# Reading a nanobody interface on Methyltransferase type 11

Our starting design is a 123-residue nanobody modelled against Methyltransferase type 11, possibly just one domain of it. Nothing here has been assayed: structures and binding effects alike are predictions.

Target: MVVEVFKTNVHKEADKNYVIAVIQSQFPHYKVNFDLEDCDKILRVEGVELEAKNIIDYVNCLGYLCIALE

Starting nanobody: QVQLVESGGGLVQAGGSLRLSCTASGRIPGTTPIAWFRQAPGKERDRVSAIIMSSGITWYHDSVKGRFTISRDNAKNTVYLQMNSLKPEDTAVYYCAALNLLGGPAGQDADYWGQGTQVTVSS

Computed backbone of the complex, before any changes:
Amino acid sequence: MVVEVFKTNVHKEADKNYVIAVIQSQFPHYKVNFDLEDCDKILRVEGVELEAKNIIDYVNCLGYLCIALE
Amino acid sequence: QVQLVESGGGLVQAGGSLRLSCTASGRIPGTTPIAWFRQAPGKERDRVSAIIMSSGITWYHDSVKGRFTISRDNAKNTVYLQMNSLKPEDTAVYYCAALNLLGGPAGQDADYWGQGTQVTVSS
Repeated sequence: MVVEVFKTNVHKEADKNYVIAVIQSQFPHYKVNFDLEDCDKILRVEGVELEAKNIIDYVNCLGYLCIALE
Repeated sequence: QVQLVESGGGLVQAGGSLRLSCTASGRIPGTTPIAWFRQAPGKERDRVSAIIMSSGITWYHDSVKGRFTISRDNAKNTVYLQMNSLKPEDTAVYYCAALNLLGGPAGQDADYWGQGTQVTVSS
């Protein structure tokens, strides 16, 4: 089980819900949530065999900045 | 210093197909998303599809899923949009763009835009 955390520029609740839906559509068994109260608009993804670059590419494809933390 | 050139637009009957091409004349990082947008008269520009050149990861707007397919040819520095089962509401000017992820609202800003190609779908 791997946990990855990302800085994003997702600001609106509707955009958050959309990003979560897209990630879960591609990876149905990942746990995905956002902390929009954080100044970095934190995206947290947890799953088996999770690769951060795949999440980054999907979020970037949606038009949002996504940078792995650490 | 990068230029994007679209081609393949035209007039087609409803239910028909068109294939749009977007060729870049300069260097775009492979991780930069290349997207197709469309703008109908009196409407905002909407993002239709996007692709990451290096990984091939794609995205589609719900209104075009199952009908449109985005693809790439890295050797030709070209992105394609295959549009099938076209409807009159697909009528728009289609733009190719290299997205700017640091800028404004999600997916609406781009570092480089093409000139646009008209797609007209008649009923």

Numbering runs sequentially along each chain, without an antibody scheme.

The nanobody sits against a target helix and the loop that follows. From CDR1, Pro33 rests on target Asn60 and Cys61, while framework Arg47 hydrogen-bonds to the target backbone at Cys61 and Leu62. In CDR2, Ile52 and Ile57 lie along the helix, Ser55 hydrogen-bonds to target Asp57, and Trp59 to target Tyr18. CDR3 covers the loop with Leu101 and Leu102.

Each round mutates the nanobody and compares it with the baseline, the best design so far.

## Round 1

L102P/A106S/G107E: good idea or bad idea for binding?

Result: Bad idea; predicted binding drops, and the baseline stays. In CDR3, Leu102 leans on target Leu65, while Ala106 and Gly107 graze target Leu62 and Gly63. The variant has no reliable pose. Proline may constrain the loop, or glutamate crowd it, but we cannot separate the mutations.

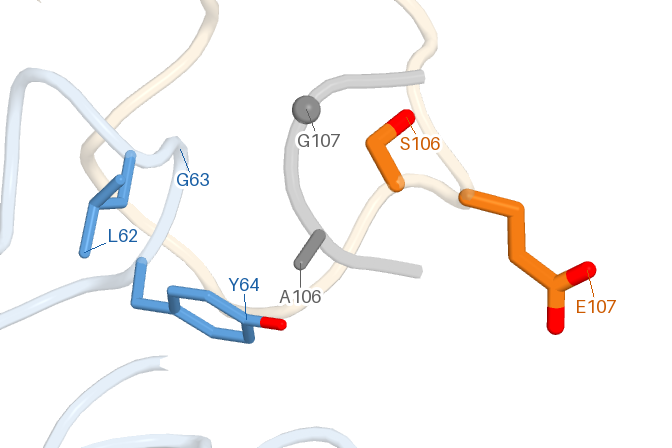
G107E and A106S overlaid on the earlier pose near target Leu62, Gly63 and Tyr64, with old side chains gray, new ones orange and target residues blue. Dashes in these pictures mark polar contacts in a single prediction; only those that persist from model to model count as bonds in the text.

## Round 2

Does P33L/S55W/I57G compromise binding relative to the baseline?

Result: Yes, severely, the model predicts, so we keep the baseline. No dependable pose emerges. Tryptophan replaces the serine bonded to target Asp57, glycine removes the side chain covering target Tyr58, and leucine displaces the compact Pro33. Any could be responsible.

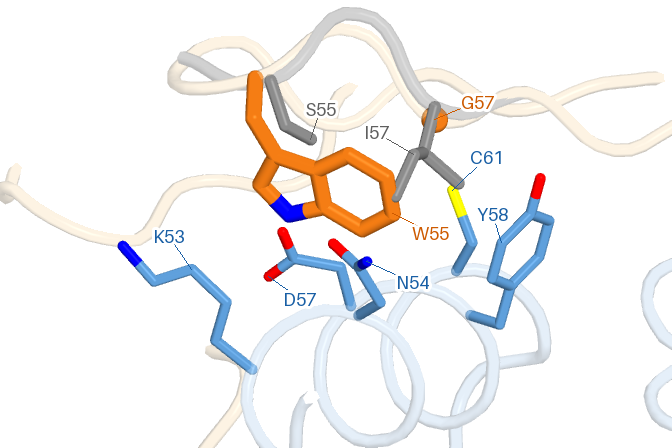
S55W and I57G overlaid on the earlier pose near target Asn54, Asp57 and Tyr58.

## Round 3

Is T58A/L102Y deleterious to binding?

Result: No; it is predicted to be advantageous and becomes the baseline. CDR2 position 58 only skims the target with either residue. Tyr102 meets target Leu65 as leucine did, perhaps offering it a broader surface, though neither mutation can claim the gain alone.

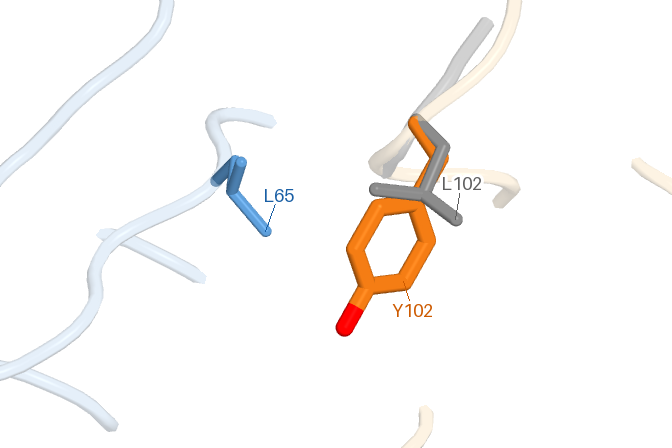
L102Y beside target Leu65.

## Round 4

For binding, is the I57F/L99V variant an upgrade or a downgrade?

Result: A predicted upgrade, and we carry both mutations forward. Phe57 keeps contact with target Asp57 and Tyr58 and adds Cys61. In CDR3, Val99 settles against target Gly63, which leucine only brushed. Trp59 gains target Tyr58, but both it and Ser55 lose their hydrogen bonds. Better packing may outweigh those losses.

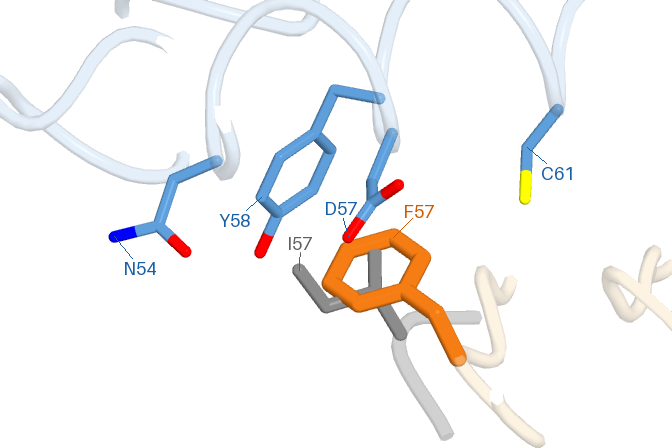
I57F near target Asp57, Tyr58 and Cys61.

## Round 5

Does Y102S/A106S/G107S sacrifice binding strength?

Result: Yes, predicted strength falls, and the baseline holds. Ser102 gives up target Leu65, the other two serines find no lasting contact, and Val99 loosens from target Gly63. Ser55 regains its hydrogen bond, apparently too little to offset the lost nonpolar contact.

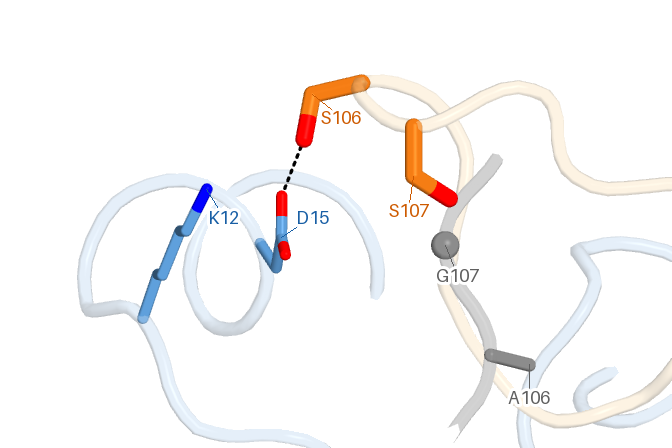
A106S and G107S near target Lys12 and Asp15, with the old binder overlaid on the new pose.

## Round 6

Is the F57I/Y102L variant a weaker or stronger partner?

Result: Weaker, by prediction, so we set it aside. Ile57 trades target Cys61 for Asn54, Leu102 still meets target Leu65, and Val99 slackens against target Gly63. Ser55 and Trp59 both recover their hydrogen bonds, so more hydrogen bonds need not mean a better design.

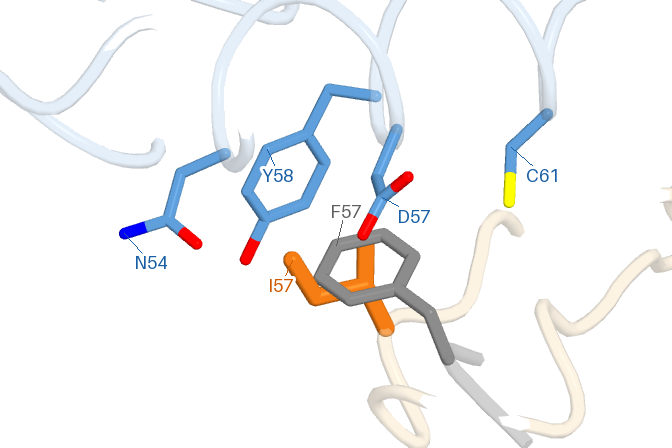
F57I near target Asn54, Asp57, Tyr58 and Cys61.

## Round 7

Is V99L a good idea or a bad one?

Result: A bad one; predicted affinity plunges, and valine stays. Where Val99 fits against target Gly63, leucine merely grazes Asn60, Cys61 and Gly63. Both are nonpolar, so shape probably matters. This lone mutation suggests that valine contributed in round 4.

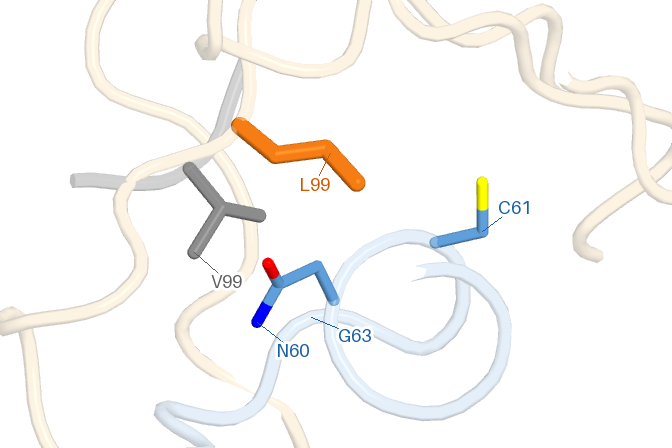
V99L near target Asn60, Cys61 and Gly63.

## Round 8

Does I34M/F57I/W59V compromise binding?

Result: No, it is a predicted improvement and our new baseline. CDR1 position 34 makes no steady target contact either way. Val59 retains tryptophan's contacts with target Tyr58, Cys61 and Leu62, giving up Val22. Ile57 again swaps target Cys61 for Asn54, and Ser55 rebonds to target Asp57. Meanwhile, Arg47 loses its bond to target Cys61, and Val99 eases off target Gly63.

Smaller side chains may seat CDR2 better, but no mutation is isolated. Notice that F57I appeared in round 6 too: its company matters.

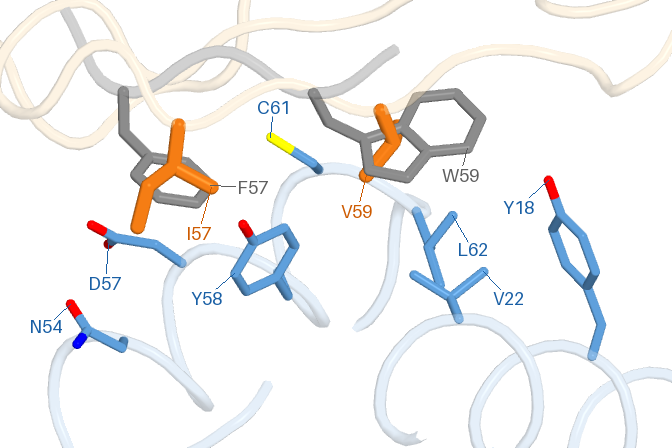
W59V and F57I near target Val22, Asn54, Tyr58, Cys61 and Leu62.

## Round 9

Is M53R deleterious to binding?

Result: No; the model finds it advantageous, and Arg53 joins the baseline. Neither residue at this CDR2 position steadily touches the target, so contacts do not explain the gain.

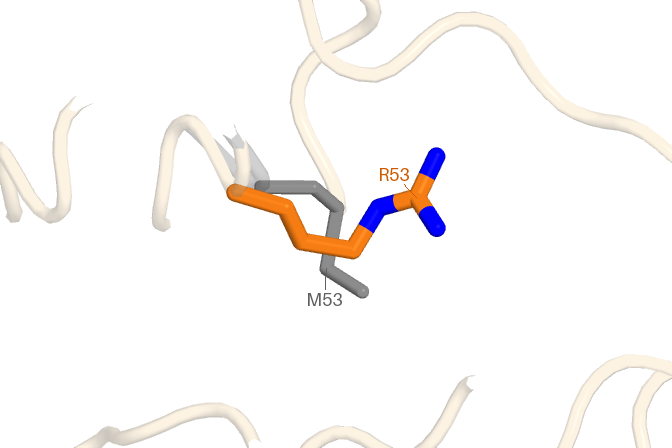
M53R, with no target residue close enough to draw.

## Round 10

Is A58T/L101G an upgrade or a downgrade?

Result: A steep predicted downgrade; the baseline remains. Leu101 lies against target Asn60, Gly63 and Tyr64, and its backbone hydrogen-bonds to target Asn9. Glycine keeps none of this, although the Tyr102 backbone takes over the bond. Ile57 also loses target Asn54. Position 58 stays marginal, making glycine the likelier cause.

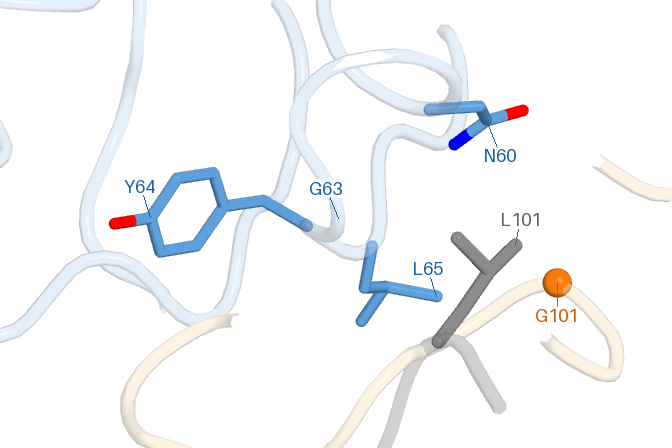
L101G near target Asn60, Gly63 and Tyr64.

## Round 11

Does L101G/A106P sacrifice binding strength?

Result: Yes, modelled strength declines, and neither mutation is kept. Gly101 again loses leucine's contacts. Pro106 presses against target Tyr64, which alanine only skimmed. That may cushion the loss, though this variant also differs from the previous one in retaining Ala58.

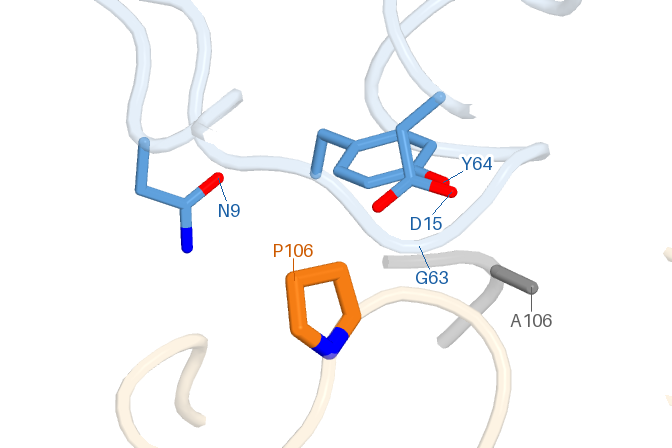
A106P near target Asn9, Gly63 and Tyr64, with the old binder overlaid on the new pose.

## Round 12

Is A50V/I57M/L101M a weaker or stronger partner?

Result: Much weaker, the prediction says, leaving the baseline unchanged. The variant cannot be placed confidently. Valine may crowd target Cys61, against which CDR2's Ala50 sits, while flexible methionines replace two branched residues contacting the helix and loop. Staying hydrophobic is apparently not enough.

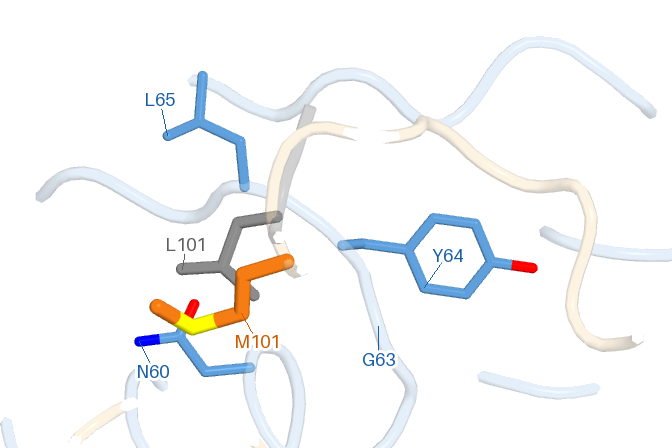
L101M near target Asn60, Gly63 and Tyr64.

## Round 13

What about I51Y/I52K: good idea or bad?

Result: Bad; predicted binding falls sharply, and we keep both isoleucines. Lys52 forms a salt bridge with target Asp57 and a hydrogen bond to target Asn60, but abandons isoleucine's contact with target Cys61. Ile57 also loses target Asn54. The new bonds may not repay the lost packing, or bulky Tyr51, still hardly touching the target, may distort CDR2.

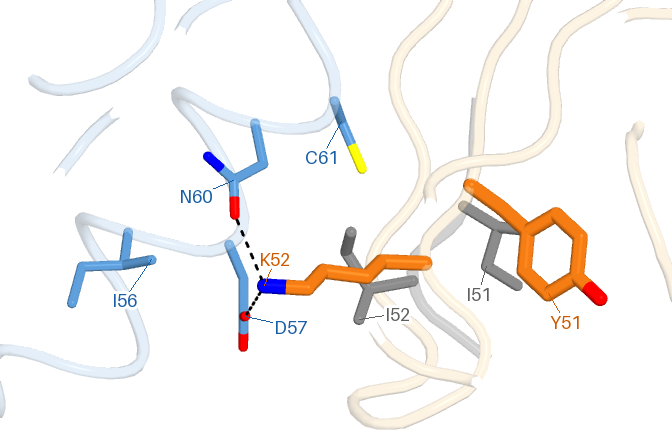
I52K and I51Y near target Asp57, Asn60 and Cys61.

## Round 14

Does L101E compromise binding?

Result: Yes, according to the model, so leucine stays. Glutamate holds none of leucine's contacts, and Arg47 no longer rests against target Leu62. A charged group probably prefers water to the patch around target Gly63 and Tyr64. Together with the glycine and methionine variants, this suggests a need for leucine's shape and nonpolar bulk.

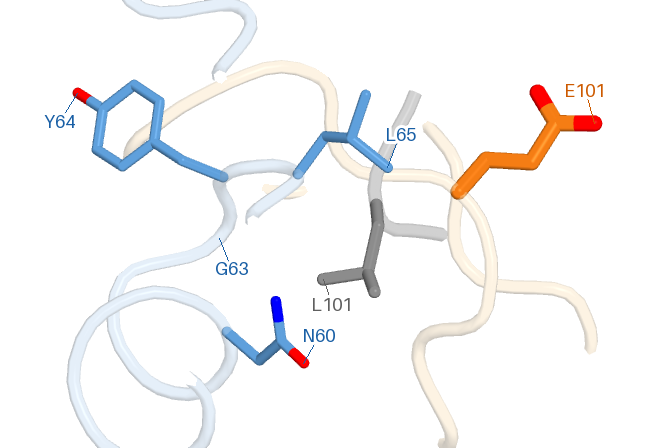
L101E near target Asn60, Gly63 and Tyr64.

## Round 15

Is V99T deleterious to binding?

Result: Yes, strongly so in the prediction, and the baseline stands. Val99 by now only brushes target Gly63, and threonine loses even that. So small a contact hardly explains the drop. Since leucine also fares poorly, a compact, nonpolar residue may be needed to support CDR3.

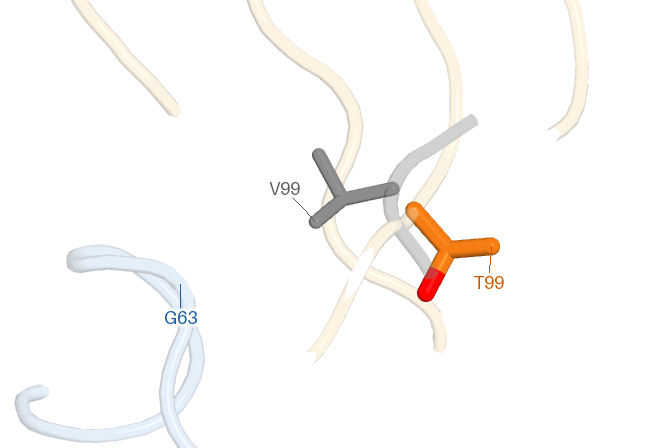
V99T beside target Gly63.

## Round 16

Is I52V/S55N/I57W an upgrade or a downgrade?

Result: A large predicted downgrade, which we discard. All three original residues meet target Asp57, and the variant has no trustworthy pose. Valine could leave a gap, asparagine misplace the hydrogen bond, or tryptophan crowd the helix.

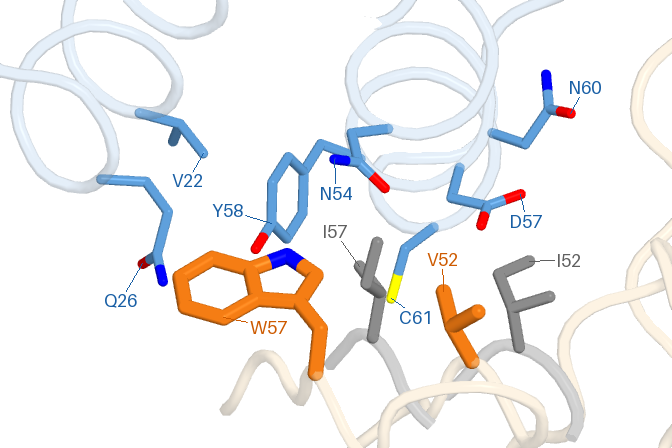
I57W and I52V near target Asn54, Asp57, Tyr58 and Cys61.

## Round 17

Does P33G sacrifice binding strength?

Result: Yes, a great deal of predicted strength, so proline remains. Pro33 rests on target Asn60, and with glycine no convincing pose is found. Glycine removes the ring and frees the backbone, so both packing and CDR1 rigidity may suffer.

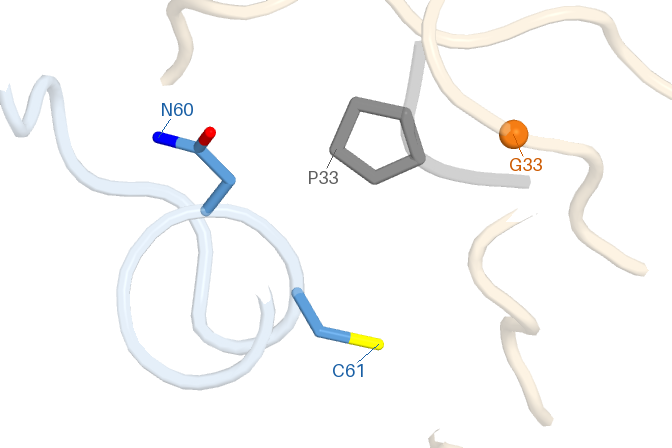
P33G near target Asn60 and Cys61.

## What this target wants

The best design comes from round 9 and carries I34M/M53R/T58A/W59V/L99V/L102Y. It is predicted to bind far better than the start, with a confidently modelled interface.

Final nanobody: QVQLVESGGGLVQAGGSLRLSCTASGRIPGTTPMAWFRQAPGKERDRVSAIIRSSGIAVYHDSVKGRFTISRDNAKNTVYLQMNSLKPEDTAVYYCAAVNLYGGPAGQDADYWGQGTQVTVSS

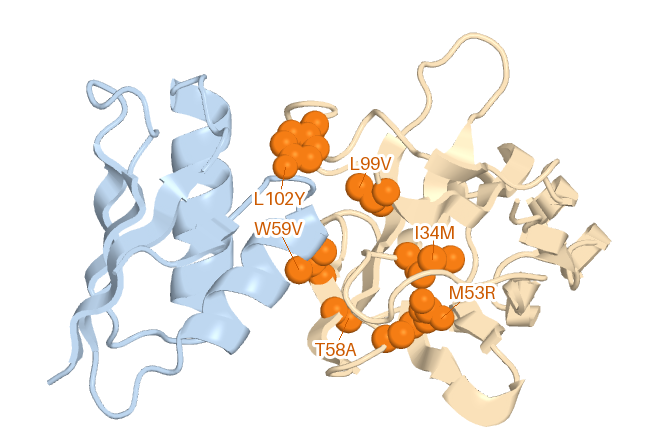
The final complex, with the target pale blue, the binder pale orange and side chains that differ from the start as orange spheres.

Along the target helix, from Asn54 to Leu62, the predictions favor compact, nonpolar binder residues: Pro33, Ala50, Ile52, Ile57 and Val59. Binder Ser55 and Arg47 add hydrogen bonds to target Asp57 and the target Leu62 backbone.

At the target loop, they favor binder Leu101 over Gly63 and Tyr64, its backbone bonded to target Asn9, with binder Tyr102 against target Leu65. Binder Val99 and Arg53 are also preferred despite little or no contact.

They disfavor glycine at binder position 33, glycine or glutamate at 101, and leucine or threonine at 99. Combinations placing tryptophan at binder position 55 or 57, or lysine at 52, also fare poorly. Above all, the predictions favor preserving a close nonpolar fit over trading it for extra polar bonds.